The target was a YlxP-like protein from Candidatus Bipolaricaulota, or possibly one domain of it. Its binding site combined a helical face with neighbouring strands and loops.

Target sequence: MPVGVLQVRLRLPGPRTLKEKRSVVAPVLARARREFNVSAAELDSLDDPKSAVLGFACLSNARRHTDEVLMKLLDTLQGSRDYYIEGHNLSIL

Starting binder, a 115-residue nanobody (VHH): QLQLVESGGGLVQAGGSMRLSCAASRNVDLPYMGWHRQAPGKQRELVAKILYGYIYYADSVKGRFTISRDNTKNTVYLQMNSLKVEDTAVYYCAAGVENSIDYYWGQGTQVTVSS

Computed backbone of the complex, before any changes:
């Protein structure tokens, strides 16, 4: 059963505190869950207000559909002005 | 480590064209290659990318810029047509490898579009 994982590193120029960071990151995670039906979490850089590593996981019975969901999610993330994507990793299976 | 070398930047008049090149120092599988830019006082932004053959363009450059890749040379290109003053920026090449989240970055090449 195919499982897709997308990880992204975000640079967050605005936040100066972890509370301000949460205000940027929490909506991103919530939107991903709602629009793409993925599991989503902040995975690393938890104590740095300027950086976040987010993870997203998608389960599907079709590898190609899993790729399409995660690539579309990545493109949607690229459209924000509240952060900048400094890296990603996309793994299937 | 992987090194990325950009070339092709410079000064061009509005309405003109320019082609940027970025060569990777090693012949490795690079699922991601992309062009980013940073204008003075602004945040770096994605311009165009190739990810597993899928191509993406920022709305501000659609129809004017074309990204392409020469797999035999591990080289990515950005053809920039109908250039505008607002395209003035430092252009950075980025590459992603399978075993890393963080991109490798070139040092950047200046593109200046004069009116």
């Amino acid at each position: 059963m195919p499982v897709g994982v997308l990880q992204v590193r975000l640079r967050l120029p605005g936040p100066r505190t972890l509370k301000e960071k949460r205000s940027v990151v929490a909506p991103v995670l919530a939107r991903a869950r709602r629009e793409f039906n993925v599991s989503a979490a902040e995975l690393d850089s938890l104590d740095d207000p300027k950086s976040a590593v987010l993870g997203f996981a998608c389960l599907s019975n079709a590898r190609r559909h899993t790729d399409e969901v995660l690539m579309k999610l990545l493109d949607t993330l690229q459209g924000s002005r509240d952060y900048y994507i400094e890296g990603h990793n996309l793994s299937i299976l | 480590q992987l090194q990325l070398v950009e070339s092709g930047g410079g000064l061009v008049q509005a309405g003109g064209s320019m082609r940027l090149s970025c060569a990777a120092s090693r012949n490795v599988d690079l699922p991601y290659m992309g062009w980013h830019r940073q204008a003075p006082g602004k945040q770096r932004e994605l311009v165009a990318k190739i990810l597993y053959g899928y191509i993406y363009y920022a709305d501000s450059v659609k129809g004017r810029f074309t990204i392409s890749r020469d797999n035999t040379k591990n080289t990515v290109y950005l053809q920039m047509n109908s250039l505008k003053v607002e395209d003035t920026a430092v252009y950075y090449c980025a590459a992603g490898v399978e075993n890393s989240i963080d991109y490798y970055w070139g040092q950047g090449t200046q593109v200046t579009v004069s009116s």

All structures and binding outcomes here were predicted by computer, and none was measured.

The helical side of the site presented Met71, Leu74, Asp75 and Gln78. The strands contributed Gln7 to Arg9, Val53 and Tyr84 to Asn89, and the loops added Pro13 and Arg81 to Tyr83. In the starting model, the nanobody's CDR2 covered the helix, while CDR3 made backbone hydrogen bonds with target Glu86 and His88. Tyr32 of CDR1 also rested against that histidine, and framework residues met target Pro13, Gln78 and Tyr84. Each candidate was built from, and compared with, the parent sequence, meaning the best design up to that point.

With Tyr56Lys in CDR2, predicted binding went up. Both side chains lay against target Asp75, and binder Tyr54 gained a contact with target Met71. A positive charge plausibly suited the nearby aspartate, although the lysine formed no salt bridge in this model. The swap was carried forward.

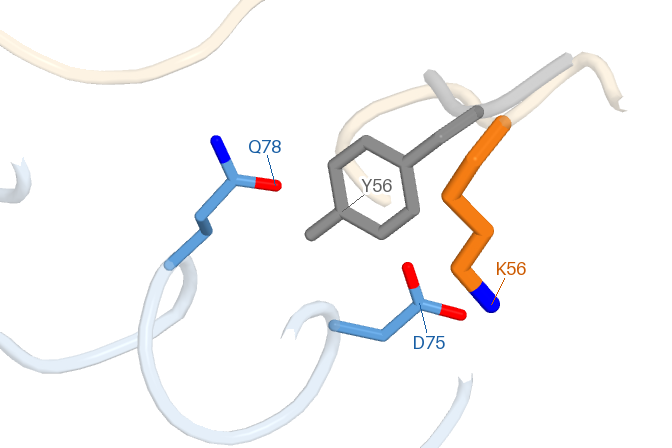
Tyr56Lys is shown near target Asp75 and Gln78, with the old side chain in gray, the new one in orange and target residues in blue. Throughout, dashed lines are the polar contacts of just the one model drawn; the text follows the consensus of the predictions, so the two can differ.

Carrying Tyr32Gln in CDR1, the nanobody was predicted to bind far more weakly than the parent sequence. The tyrosine had leaned on target His88, but the glutamine candidate could not be placed reliably, so its contacts could not be read. Losing a broad ring against the histidine was a possible cause.

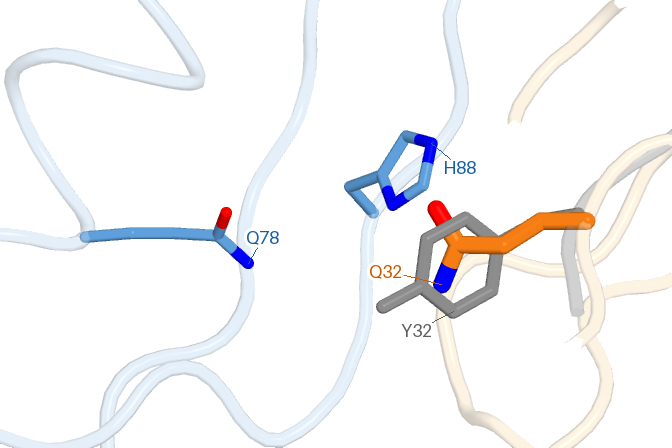
Tyr32Gln is shown with target Gln78 and His88.

Tyr32Asn: modelled binding deteriorated sharply versus the parent sequence. The short amide only grazed target His88, and framework Leu46 lost its contact with target Gln78. Both amides could hydrogen bond, as tyrosine can, so their results suggested that polarity alone was no substitute for the ring.

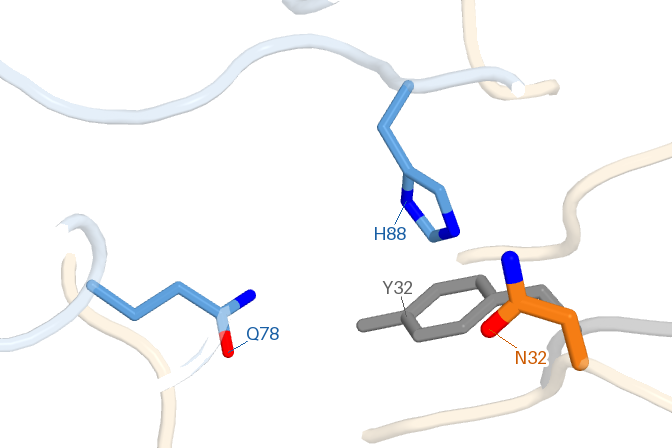
Tyr32Asn appears beside target Gln78 and His88.

With Asp102Gln in CDR3, computed binding went down. The aspartate had sat against target Arg9 and formed a salt bridge with it, whereas glutamine made only glancing contact with target Arg9, Glu86 and Gly87. A neutral amide cannot complete an ion pair, which likely accounted for the drop.

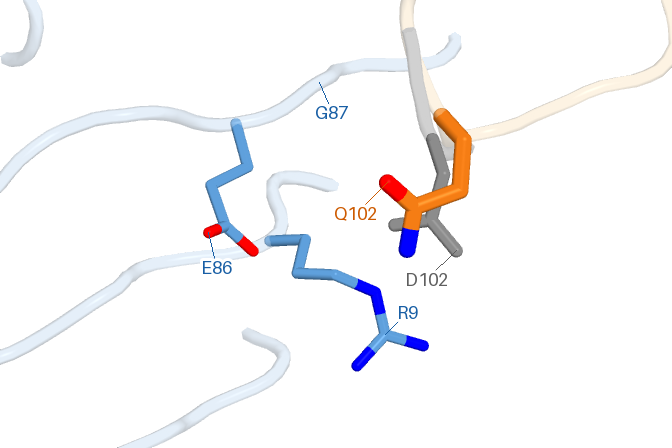
Asp102Gln is drawn with target Arg9, Glu86 and Gly87.

Carrying Tyr54Arg in CDR2, the candidate was predicted to bind about as well as the parent sequence. Arginine lay against target Met71 as tyrosine had, presumably using its long hydrocarbon stem. Binder Leu51 lost contact with that methionine, while framework Gln43 gained one with target Pro13. Tyr54 stayed.

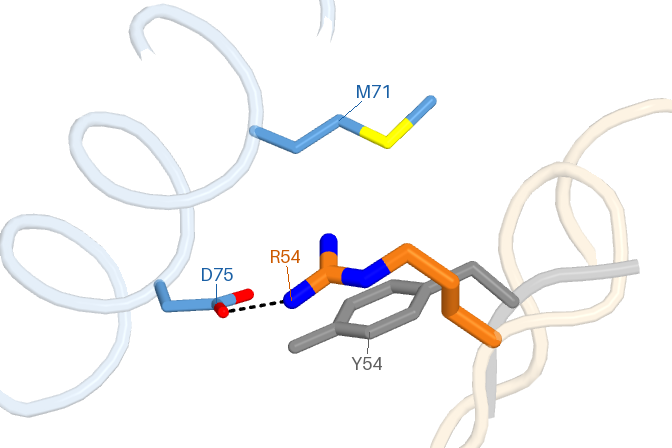
Tyr54Arg is shown with target Met71 and Asp75.

Lys56Tyr/Glu98Pro: predicted binding deteriorated versus the parent sequence. The restored tyrosine touched target Asp75 and Gln78, and the CDR3 proline only brushed target Asn89, as glutamate had. Binder Lys49 lost its hydrogen bond to target Gln78, while binder Leu51 reached target His88. The result fitted the earlier preference for Lys56, but the proline's share could not be separated out.

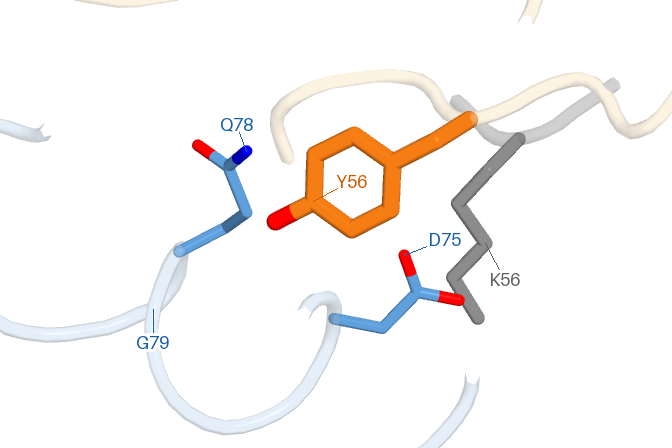
Lys56Tyr appears with target Asp75, Gln78 and Gly79.

With Leu51Val in CDR2, modelled binding went down. Leucine and valine both rested on target Met71, so the contacts did not explain the difference. Valine is shorter and branches closer to the backbone, and it may have filled the space less snugly.

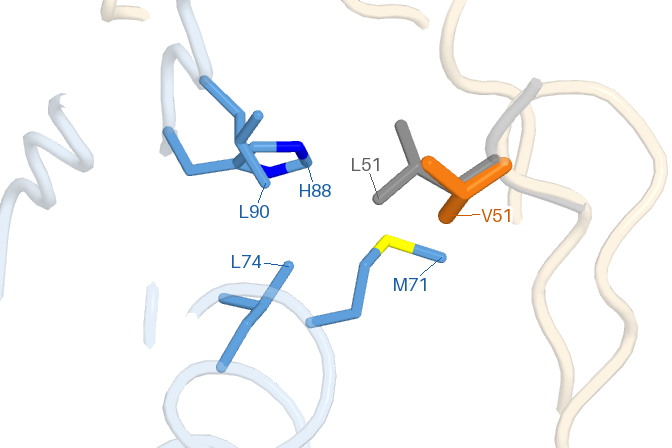
Leu51Val is drawn among target Met71, Leu74, His88 and Leu90.

Carrying Tyr52Arg in CDR2, the nanobody was predicted to be a stronger binder than the parent sequence. Tyrosine had lain against target Met71, whereas arginine hydrogen bonded to the backbone of target Leu90. Framework Gln43 also gained contact with target Pro13. Arginine's reach and hydrogen bond donors probably suited an available backbone carbonyl. Arg52 joined Lys56 in the parent sequence.

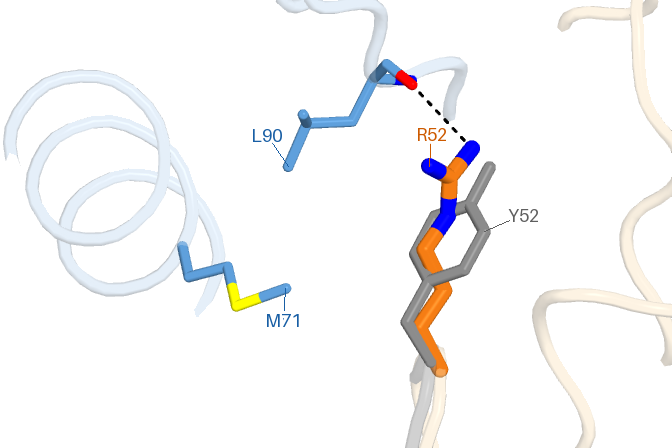
Tyr52Arg is shown with target Met71 and Leu90.

Lys56Tyr/Val97Thr: computed binding fell relative to the parent sequence. Binder position 56 still met target Asp75, and CDR3 position 97 still only skimmed target Asn89, leaving no clear explanation in the contacts. Removing the lysine again accompanied a decline, though the threonine could also have contributed.

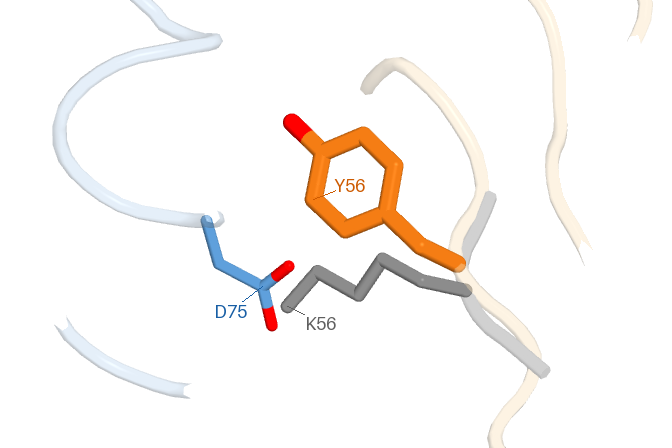
Lys56Tyr appears next to target Asp75.

With Tyr103Phe in CDR3, predicted binding went down. The ring still covered target Glu86, Gly87 and His88, but the hydrogen bond to His88 and the backbone pairing with Glu86 both disappeared. Binder Leu51 gained contact with target His88, and binder Leu46 came off target Gln78. Since only a hydroxyl was removed, that group probably helped seat the loop against the strand.

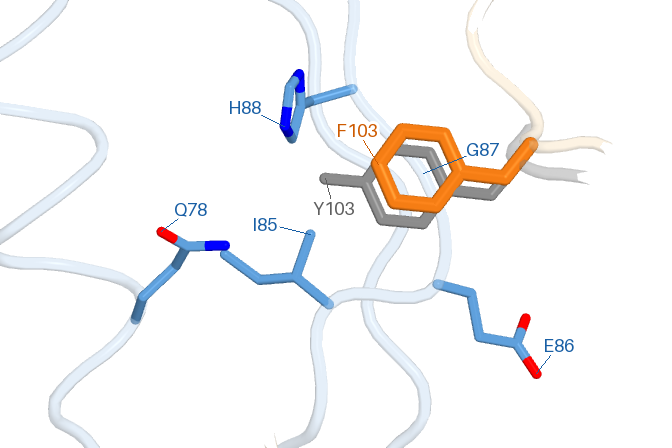
Tyr103Phe is drawn with target Gln78 and Ile85 through His88.

Carrying Glu98Asp in CDR3, the candidate was essentially no different from the parent sequence in modelled binding. Glutamate had hardly reached target Asn89, while the aspartate residue made a backbone hydrogen bond to it. An extra hydrogen bond need not help, because it often replaces one made with water. The swap was not kept.

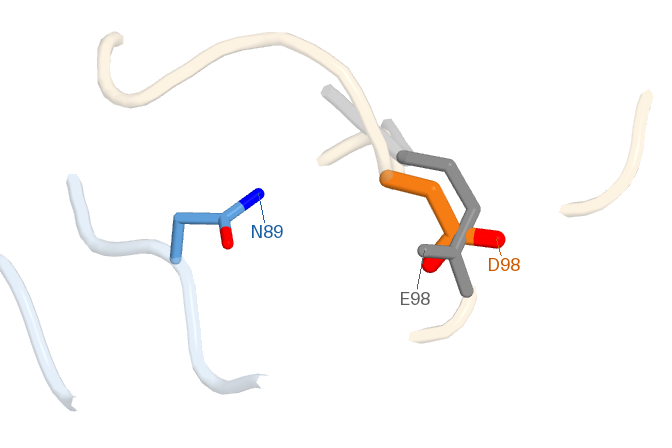
Glu98Asp is shown beside target Asn89.

Lys49Leu: predicted binding deteriorated severely versus the parent sequence. This CDR2 lysine had formed a salt bridge with target Asp75 and a hydrogen bond with Gln78. Leucine could make neither and merely grazed the glutamine. Binder Lys56 took up a salt bridge to Asp75, while framework Gln43 lost its hydrogen bond to the target's Tyr83 backbone and its contact with Tyr84. The replacement ion pair apparently could not compensate, suggesting that the placement of the charge mattered.

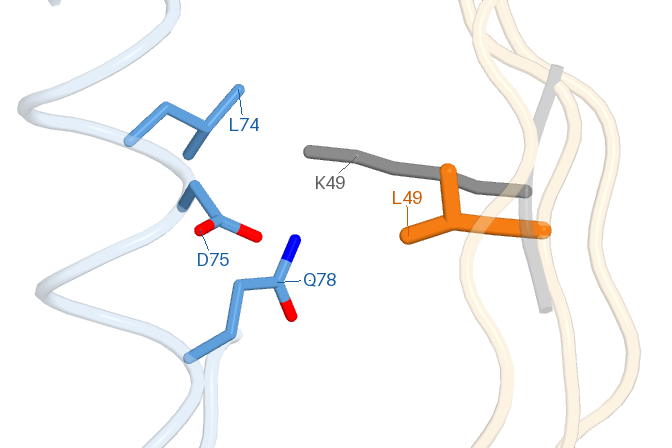
Lys49Leu appears with target Leu74, Asp75 and Gln78.

With Asn99Gly/Ser100Glu in CDR3, computed binding went up. The backbone hydrogen bond to target Asn89 moved from binder position 100 to position 99, where asparagine had made only faint contact. The new glutamate just brushed target His88 and Asn89. Glycine's backbone freedom may have let the loop settle better, but neither swap was tested alone. Both entered the parent sequence.

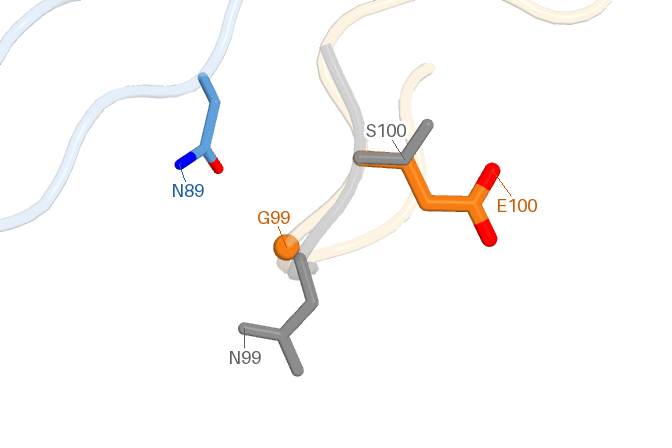
Asn99Gly/Ser100Glu is shown with target Asn89.

Carrying Glu98Ala, the nanobody was expected to bind much like the parent sequence. Glutamate had been at the fringe of target Asn89, and alanine had no consistent target contact. Together with the aspartate result, this suggested that the side chain contributed little. Glu98 remained.

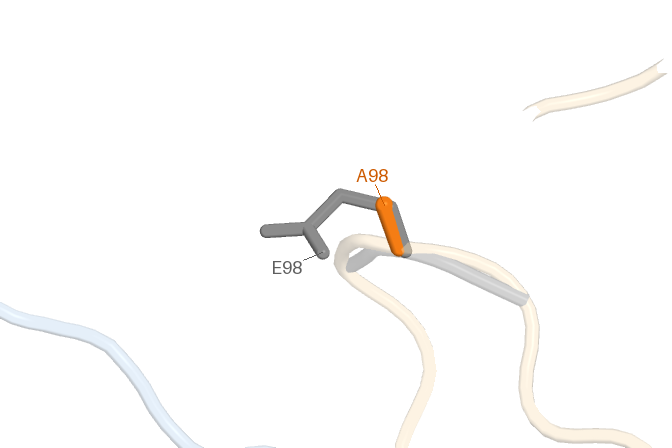
Glu98Ala is shown with no target residue close enough to draw.

Tyr32Ile: modelled binding deteriorated versus the parent sequence. Isoleucine preserved the contact with target His88, and binder Lys56 gained a salt bridge with target Asp75, but framework Gln43 let go of target Tyr83 and Tyr84. The penalty was milder than for the amides, albeit on a different parent sequence. Hydrophobic bulk therefore seemed to replace only part of what the ring supplied.

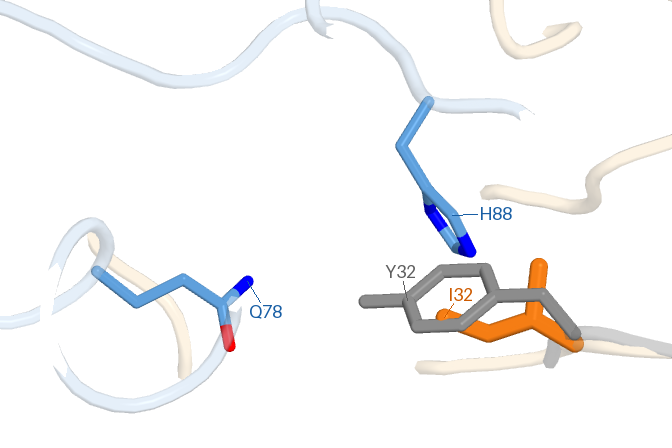
Tyr32Ile is drawn with target Gln78 and His88.

With Gly99Ser, predicted binding went down. Serine lost glycine's backbone hydrogen bond to target Asn89 and scarcely touched that residue. The bond shifted to binder Glu100, and binder Tyr103 gained contact with target Ile85. Position 100 had also held that bond when residue 99 was asparagine, so a side chain at 99 may have imposed a less favorable loop shape.

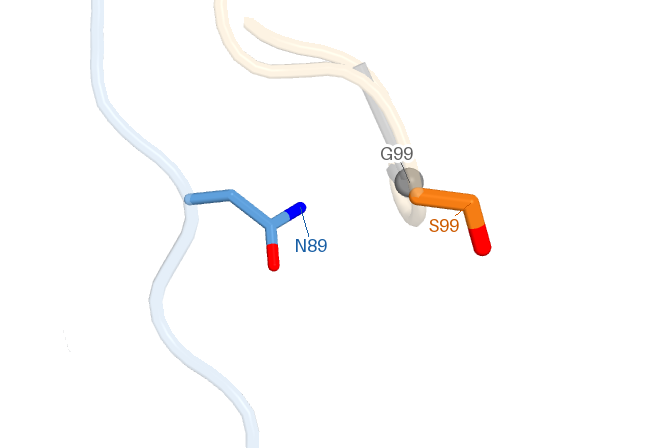
Gly99Ser appears beside target Asn89.

Carrying Ile101His in CDR3, the candidate was predicted to be a much weaker binder than the parent sequence. Backbone pairing with target His88 survived, but histidine met target Val53, whereas isoleucine had nestled against Gln7 and Val8. Binder Asp102 also lost its packing against target Arg9, as did binder Leu46 against target Gln78. A flat, polar ring apparently fitted poorly where a branched hydrocarbon had sat.

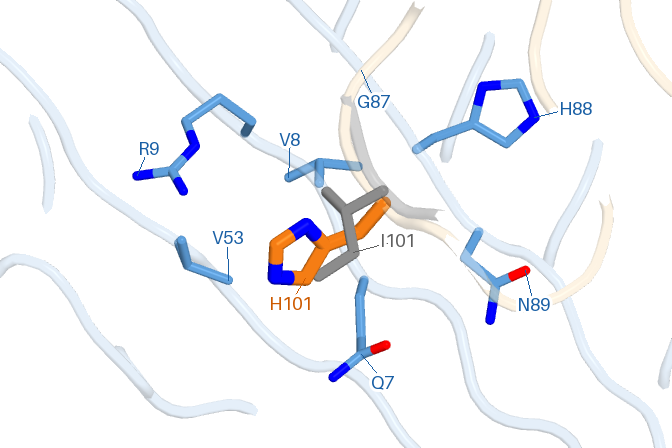
Ile101His is shown with target Gln7 through Arg9, Val53 and Gly87 through Asn89.

The best design overall carried Tyr52Arg/Tyr56Lys/Asn99Gly/Ser100Glu. Its predicted binding was far better than that of the start, and its interface was modelled with confidence.

Final sequence: QLQLVESGGGLVQAGGSMRLSCAASRNVDLPYMGWHRQAPGKQRELVAKILRGYIKYADSVKGRFTISRDNTKNTVYLQMNSLKVEDTAVYYCAAGVEGEIDYYWGQGTQVTVSS

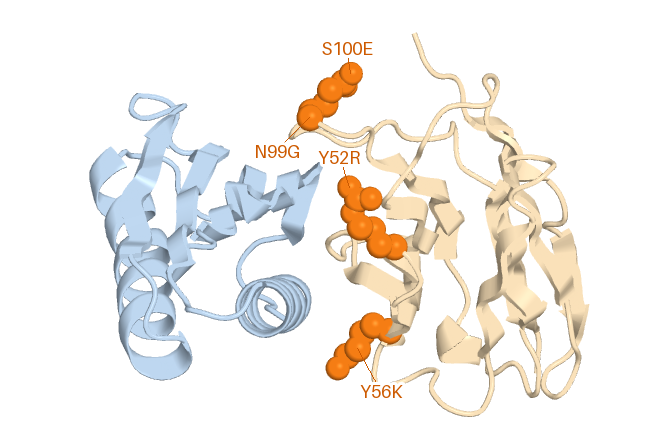
The whole final complex is shown with the target in pale blue, the binder in pale orange and side chains that differ from the start as orange spheres.

Along the target's strands, the predictions favored a CDR3 that combined backbone hydrogen bonds with well-matched side chains. That meant hydrophobic Ile101 against target Gln7 and Val8, acidic Asp102 opposite target Arg9, and Tyr103, hydroxyl included, over target Glu86 to His88. Glycine was preferred at binder position 99, tested alongside Glu100, while position 98 tolerated aspartate or alanine. CDR1 did best with aromatic Tyr32 against target His88.

On the helical side, the predictions favored binder Lys49 engaging target Asp75 and Gln78, a second lysine at 56, and Leu51 against target Met71. Binder position 54 accepted tyrosine or arginine. Arginine was preferred at 52, although its hydrogen bond to target Leu90 was not among the final contacts. The swaps the models disfavored most were an amide at 32, leucine at 49 and histidine at 101. They also argued against neutralizing Asp102, shortening Leu51, putting isoleucine at 32 or serine at 99, and removing the hydroxyl of Tyr103.